# Fitting a minibinder to a HicA-like toxin

The target is a HicA-like toxin from Actinomycetes: MNSDIADIVKWARSQEWTVVDDSKGYTRFYNPQGEYITNYPATPSRPNRRMADLKTALKKAGLPWPAPSRKEQRAQRKKGDAK

The starting design is a helical minibinder of 71 residues: PSDAEIERTPSFDRLFRAFDRVNRDMERWHEAGMGDLAAGAELKRRRAALKARYSPQQLRLAFRRYLALNQ

The site combines target strand residues T18, R28 and Y30 with a loop that includes G34, E35 and Y36. The binder meets it with helices 2, 3 and 4. All structures and outcomes here are computed, so every statement about binding is a prediction rather than a measurement.

Each step makes one or more replacements in the current lead, meaning the best binder so far. At first, this is the starting design.

## Step 1: N23S and E31Y

Q: On binder helix 2, N23 hydrogen-bonds to the backbone of target G34 and Y36, while E31 lies near the like-charged target D22. What do N23S and E31Y do together?

A: They are predicted to weaken binding, and the variant cannot be placed reliably. Serine may be too short to reach the loop backbone, but either replacement could be responsible.

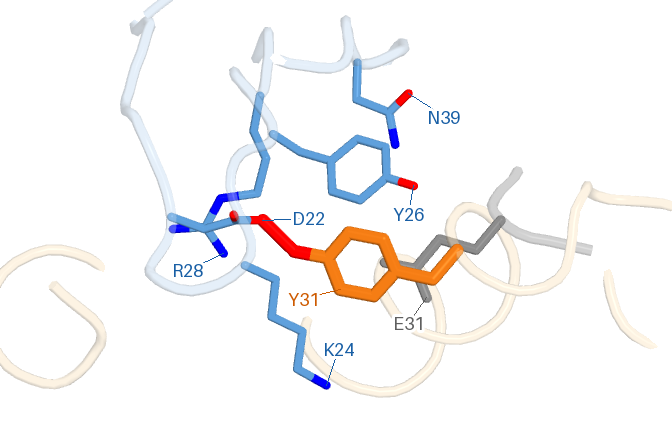
E31Y is shown near target D22, K24, Y26 and R28, with the old side chain gray, the new one orange and target residues blue. These views use one predicted model apiece and draw its polar contacts as dashes; the text goes by what most predictions agree on, which may be fewer bonds.

## Step 2: H30S and L67N

Q: Binder H30, on helix 2, rests against target Y36 and hydrogen-bonds to the backbone of target I37. Binder L67, on helix 4, touches target T18. How does H30S with L67N fare?

A: The modelled interface deteriorates sharply, leaving no dependable pose. Losing a ring and a hydrophobic side chain together probably removes useful packing.

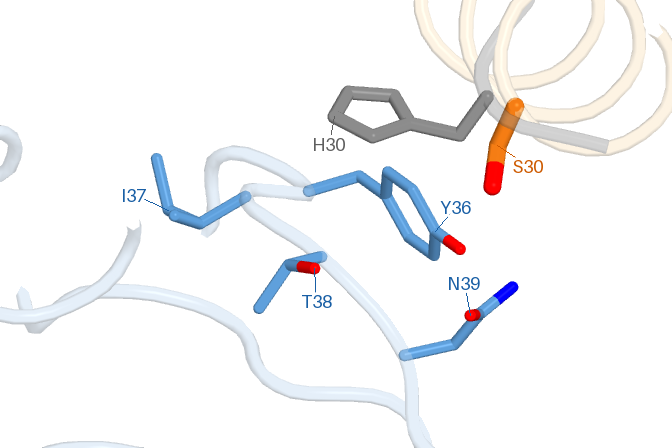
H30S is shown near target Y36, I37 and T38, with the variant overlaid on the earlier pose.

## Step 3: E27D

Q: Binder E27, on helix 2, forms a salt bridge with target R28, touches target Y36 and sits near target D22. What follows from E27D, which keeps the charge on a shorter side chain?

A: It is predicted to weaken binding. The new contacts are uncertain, but aspartate may lack the reach to pair well with target R28.

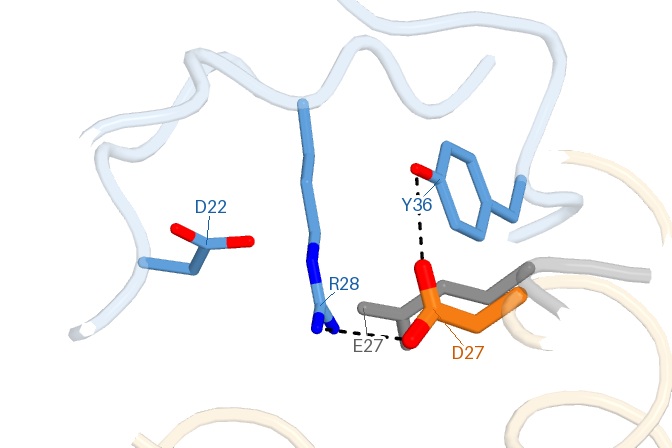
E27D is shown with target D22, R28 and Y36.

## Step 4: N23M

Q: N23M puts a flexible, nonpolar side chain where asparagine bonds to the backbone of target G34 and Y36. How does the interface respond?

A: The modelled interface deteriorates greatly, and no trustworthy pose emerges. Methionine cannot reproduce the amide's hydrogen bonds and, in this design, apparently gains nothing to offset them.

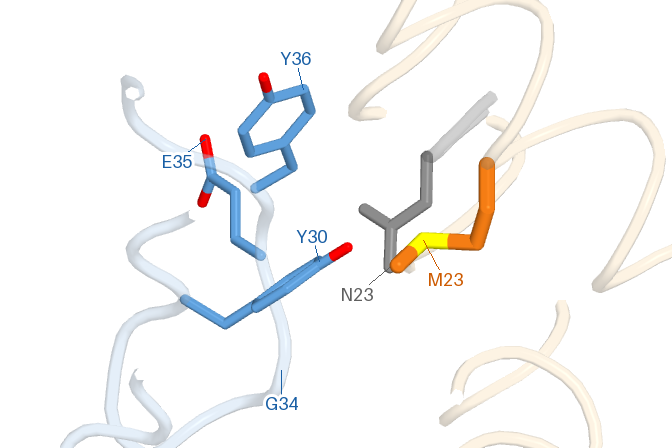
N23M is shown with target Y30, G34, E35 and Y36.

## Step 5: R47A

Q: On binder helix 3, R47 lies along target E35, forms a salt bridge with it and hydrogen-bonds to the backbone of target Y36. What does R47A do?

A: It is predicted to weaken binding substantially, with the binder's position unresolved. Alanine gives up bulk, charge and hydrogen bonding at once, and any of these could matter.

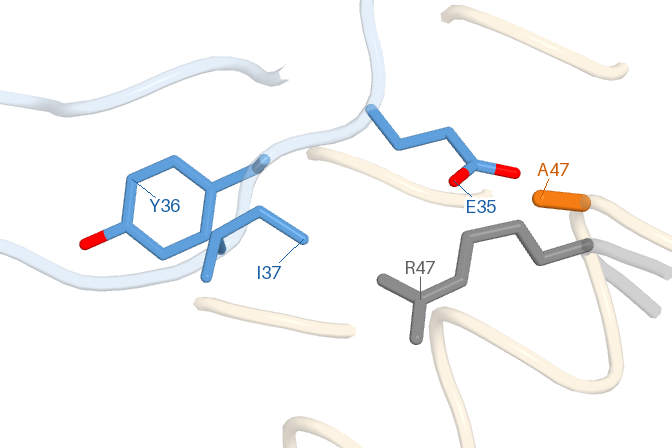
R47A is shown near target E35, Y36 and I37, with the variant overlaid on the earlier pose.

## Step 6: E7M and H30F

Q: Binder E7, on helix 1, has no lasting target contact, whereas binder H30 meets target Y36 and I37. What comes of E7M with H30F?

A: The modelled interface deteriorates, and the pose is uncertain. Phenylalanine keeps a ring but cannot bond to the backbone of target I37. That may be costly here, though an indirect effect of E7M is also possible.

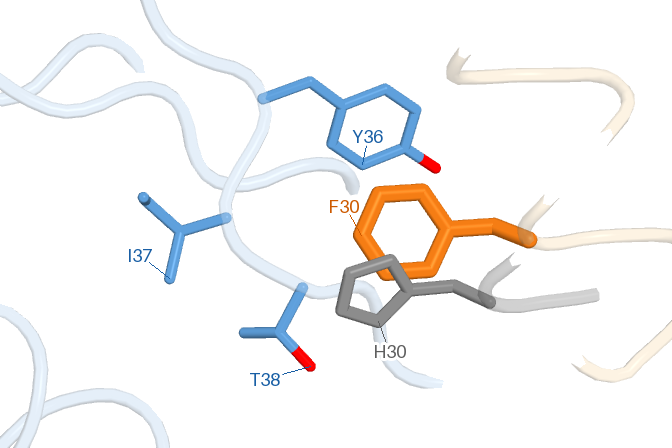
H30F is shown with target Y36, I37 and T38.

## Step 7: M26Q and E27D

Q: On binder helix 2, M26 and E27 both touch target Y36, and E27 also pairs with target R28. What happens with M26Q and E27D?

A: The pair is predicted to weaken binding and gives no reliable arrangement. E27D has a similar outcome alone, so the shorter acid may be enough to explain this.

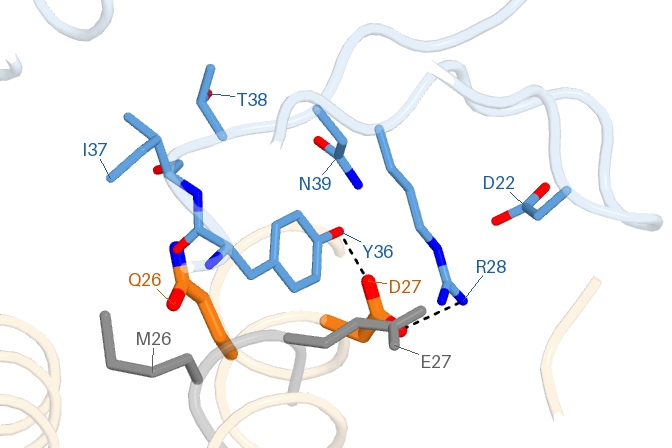
M26Q and E27D are shown with target D22, R28 and Y36.

## Step 8: F19A

Q: Binder F19, on helix 2, leans against target G34. What is the effect of removing its ring with F19A?

A: Predicted binding is essentially unchanged, and the replacement is not kept. A19 makes no consistent target contact, which suggests that the ring contributes little.

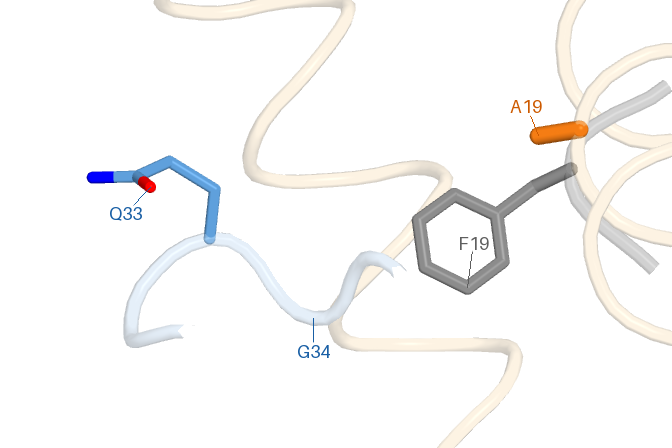
F19A is shown with target Q33 and G34.

## Step 9: F63E and Y66I

Q: On binder helix 4, F63 covers target T18, Y30 and G34, while Y66 touches target Y30 and hydrogen-bonds to it. How do F63E and Y66I fare?

A: The modelled interface deteriorates severely, with no credible placement. Putting a charge against a largely nonpolar patch is a plausible cause, although the share due to Y66I is unknown.

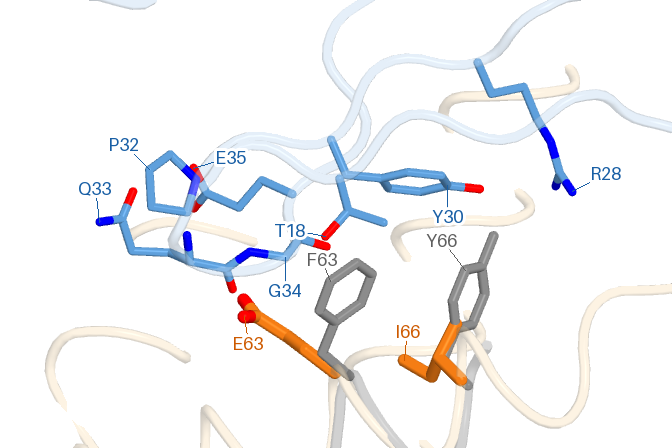
F63E and Y66I are shown near target T18, Y30 and G34, with the variant overlaid on the earlier pose.

## Step 10: R47P and F63H

Q: Binder R47 engages target E35 and Y36, and binder F63 sits on target T18, Y30 and G34. What results from R47P with F63H?

A: Binding is predicted to weaken, and the new contacts cannot be assigned. Proline may distort helix 3, and histidine may be too polar for its patch. This step does not separate the two.

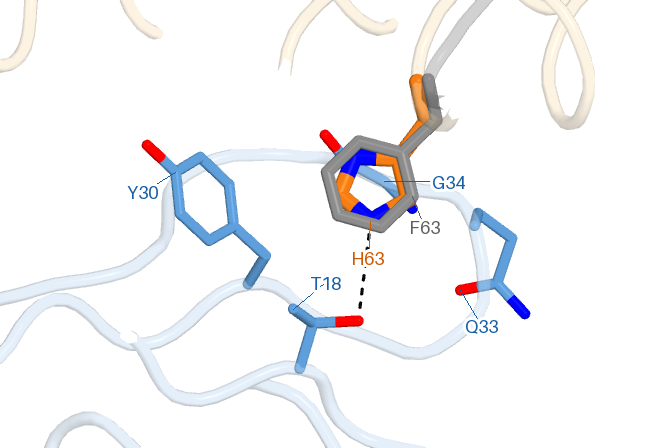
F63H is shown with target T18, Y30, Q33 and G34.

## Step 11: F63V

Q: F63V swaps the ring facing target T18, Y30 and G34 for a small, branched hydrophobic group. How does the design respond?

A: The modelled interface deteriorates, leaving the pose in doubt. Valine probably cannot span the patch, so hydrophobic character alone seems insufficient.

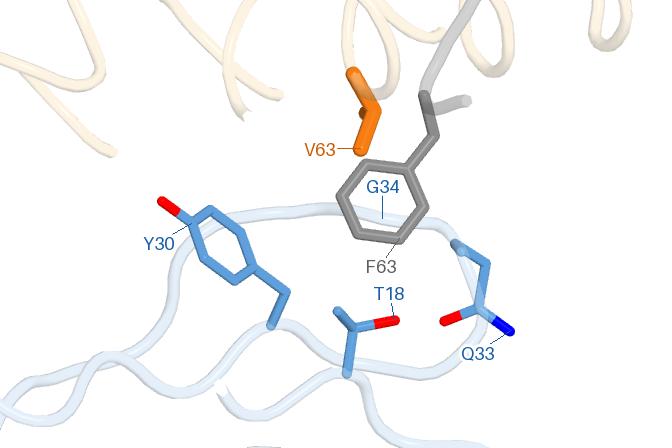
F63V is shown with target T18, Y30, Q33 and G34.

## Step 12: Y66F

Q: Binder Y66 meets target Y30 through both its ring and a hydrogen bond. What happens when Y66F removes the hydroxyl?

A: The modelled interface holds about level, and the current lead stays. F66 still rests against target Y30 without the hydrogen bond, so that bond appears dispensable.

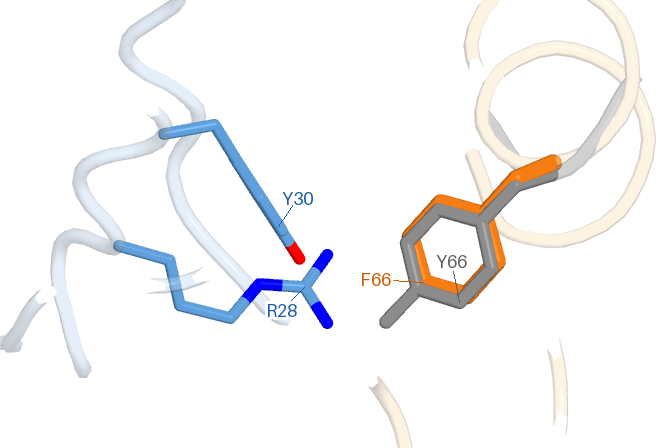
Y66F is shown with target R28 and Y30.

## Step 13: F63S

Q: F63S places a small polar side chain where phenylalanine touches target T18, Y30 and G34. What is the outcome?

A: It is predicted to weaken binding, and the variant has no well-defined pose. As with valine, the likely cost is the loss of a broad nonpolar face.

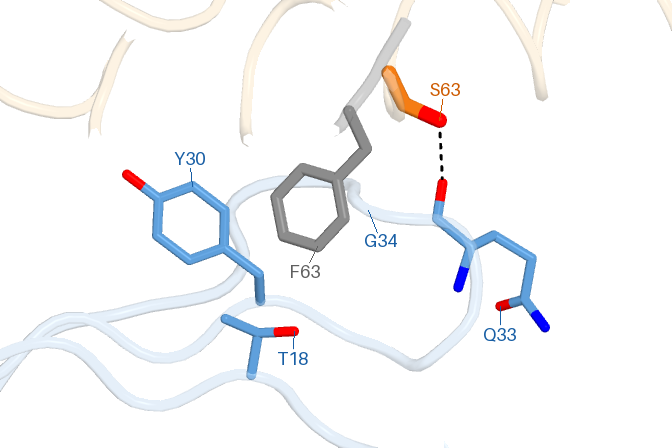
F63S is shown with target T18, Y30, Q33 and G34.

## Step 14: N23Y

Q: N23Y exchanges the amide bonded to the backbone of target G34 and Y36 for a ring bearing a hydroxyl. How does it fare?

A: The modelled interface deteriorates markedly, without a reliable pose. The rigid ring may crowd the loop, and its distant hydroxyl is unlikely to stand in for the amide.

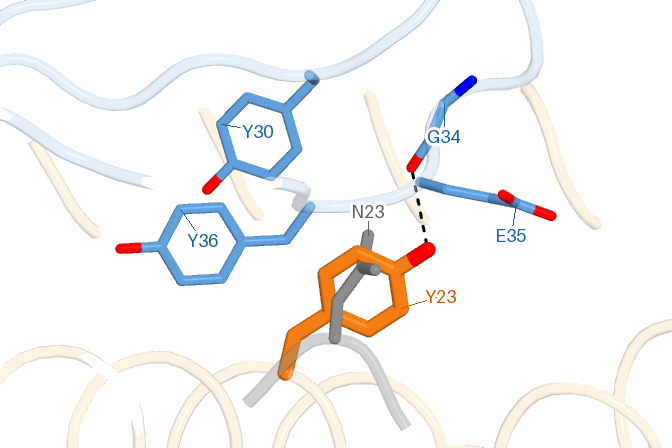
N23Y is shown with target Y30, G34, E35 and Y36.

## Step 15: N23W

Q: N23W offers a broad ring system with an NH donor where asparagine meets target G34 and Y36. What does it do?

A: It is predicted to weaken binding greatly. The placement is again uncertain, but the results for tyrosine and tryptophan both suggest too little room for a bulky ring.

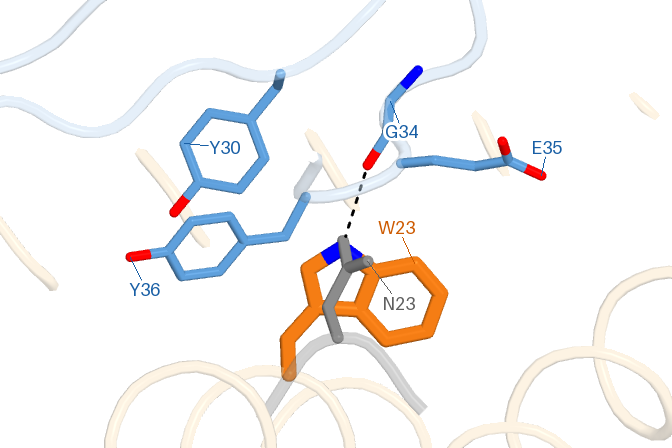
N23W is shown with target Y30, G34, E35 and Y36.

## Step 16: M26Q

Q: Binder M26 lies against target Y36. What does M26Q, a polar replacement of similar length, do alone?

A: It is predicted to strengthen binding, and this variant becomes the current lead. Q26 still touches target Y36. Elsewhere, binder H30 gains a hydrogen bond to target T38, and binder L67 reaches target Y30. Binder E31 is no longer close to target D22, while binder R47 loses its backbone bond to target Y36.

The benefit may come from these small rearrangements, since Q26 itself gains no partner. The result also points to E27D as the liability in step 7.

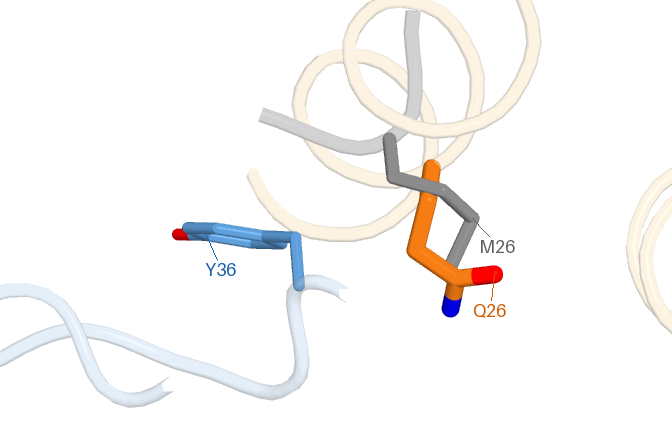
M26Q is shown with target Y36.

## Step 17: R47Y

Q: In the current lead, binder R47 runs alongside target E35 and forms a salt bridge with it. What follows from R47Y?

A: The modelled interface improves, and R47Y is carried forward with M26Q. Y47 keeps contact with target E35, and binder Q26 gains a hydrogen bond to the backbone of target Y36. A positive charge thus seems optional here. Covering E35 may matter more, which would also fit the results with alanine and proline.

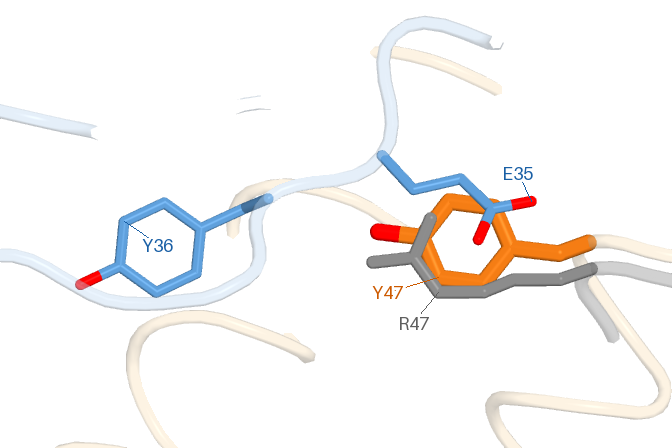
R47Y is shown with target E35 and Y36.

## Step 18: N23M and H30F

Q: Binder N23 bonds to the backbone of target G34 and Y36. Binder H30 now touches target Y36 and T38, hydrogen-bonding to the latter. What do N23M and H30F do together?

A: They are predicted to strengthen binding, and both join the current lead. The pose shifts, bringing M23 against target Y30 and F30 against target R28 and Y36. Binder M34 now touches target Y26, while binder Y47 reaches target G34 and bonds to the backbone of target Q33. In exchange, binder F19 leaves target G34, and target Y36 loses its backbone bond with binder Q26 and its contact with binder E27.

Nonpolar packing in the new pose may outweigh the lost hydrogen bonds. Both replacements appear in earlier variants with weaker predicted binding, so their value probably depends on context: each other, Q26 and Y47, or all of these. Neither can be credited alone.

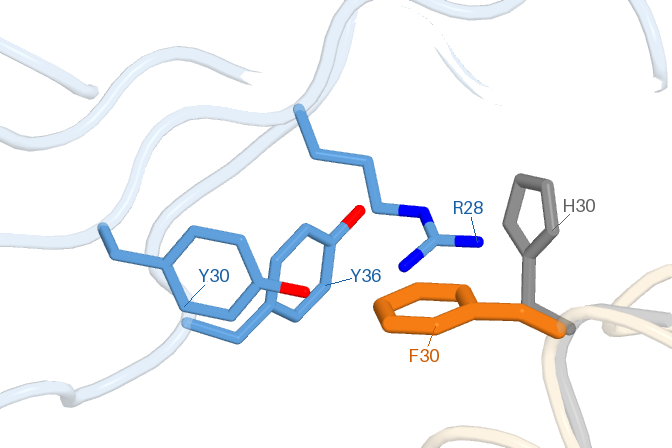
H30F is shown near target R28, Y30 and Y36, with the earlier binder overlaid on the new pose.

## The resulting design

The best design overall carries N23M, M26Q, H30F and R47Y. Its interface is modelled with confidence, and its predicted binding is far stronger than that of the starting design.

Its sequence is: PSDAEIERTPSFDRLFRAFDRVMRDQERWFEAGMGDLAAGAELKRRYAALKARYSPQQLRLAFRRYLALNQ

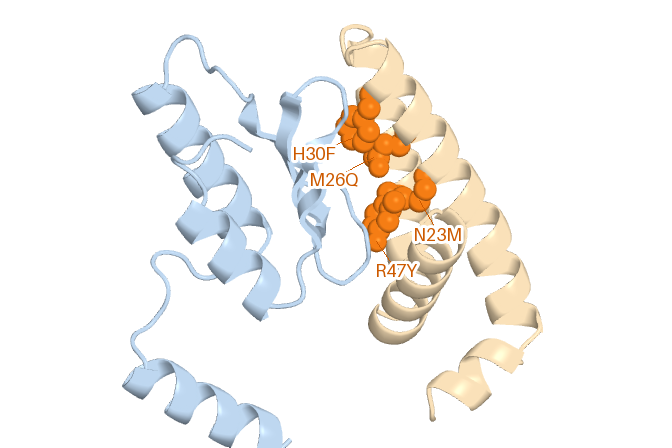
The whole final complex is shown with the target pale blue, the binder pale orange and the side chains that differ from the start as orange spheres.

## What this target wants from a binder

The predictions favor covering target Y30 and Y36 with side chains of suitable shape. On binder helix 2, these are a flexible methionine at 23, glutamine at 26 and phenylalanine at 30. On helix 4, they favor phenylalanine at 63, which spans target T18, Y30, Q33 and G34.

At the target's Q33 to E35 loop, they favor tyrosine at binder position 47, which combines packing with hydrogen bonds to the backbone. Binder L59 and R60 also touch target Q33. Salt bridges join binder E27 to target R28 and binder K51 to target E35, although positions 51, 59 and 60 are untested. The binder's F19 ring and Y66 hydroxyl appear to matter little.

The predictions argue against bulky rings at binder position 23, a shorter acid at 27, alanine at 47, and small or polar side chains at 63. They also argue against giving up backbone hydrogen bonds without new packing in return: binder M23 and F30 are favored only in the design that holds both, alongside Q26 and Y47.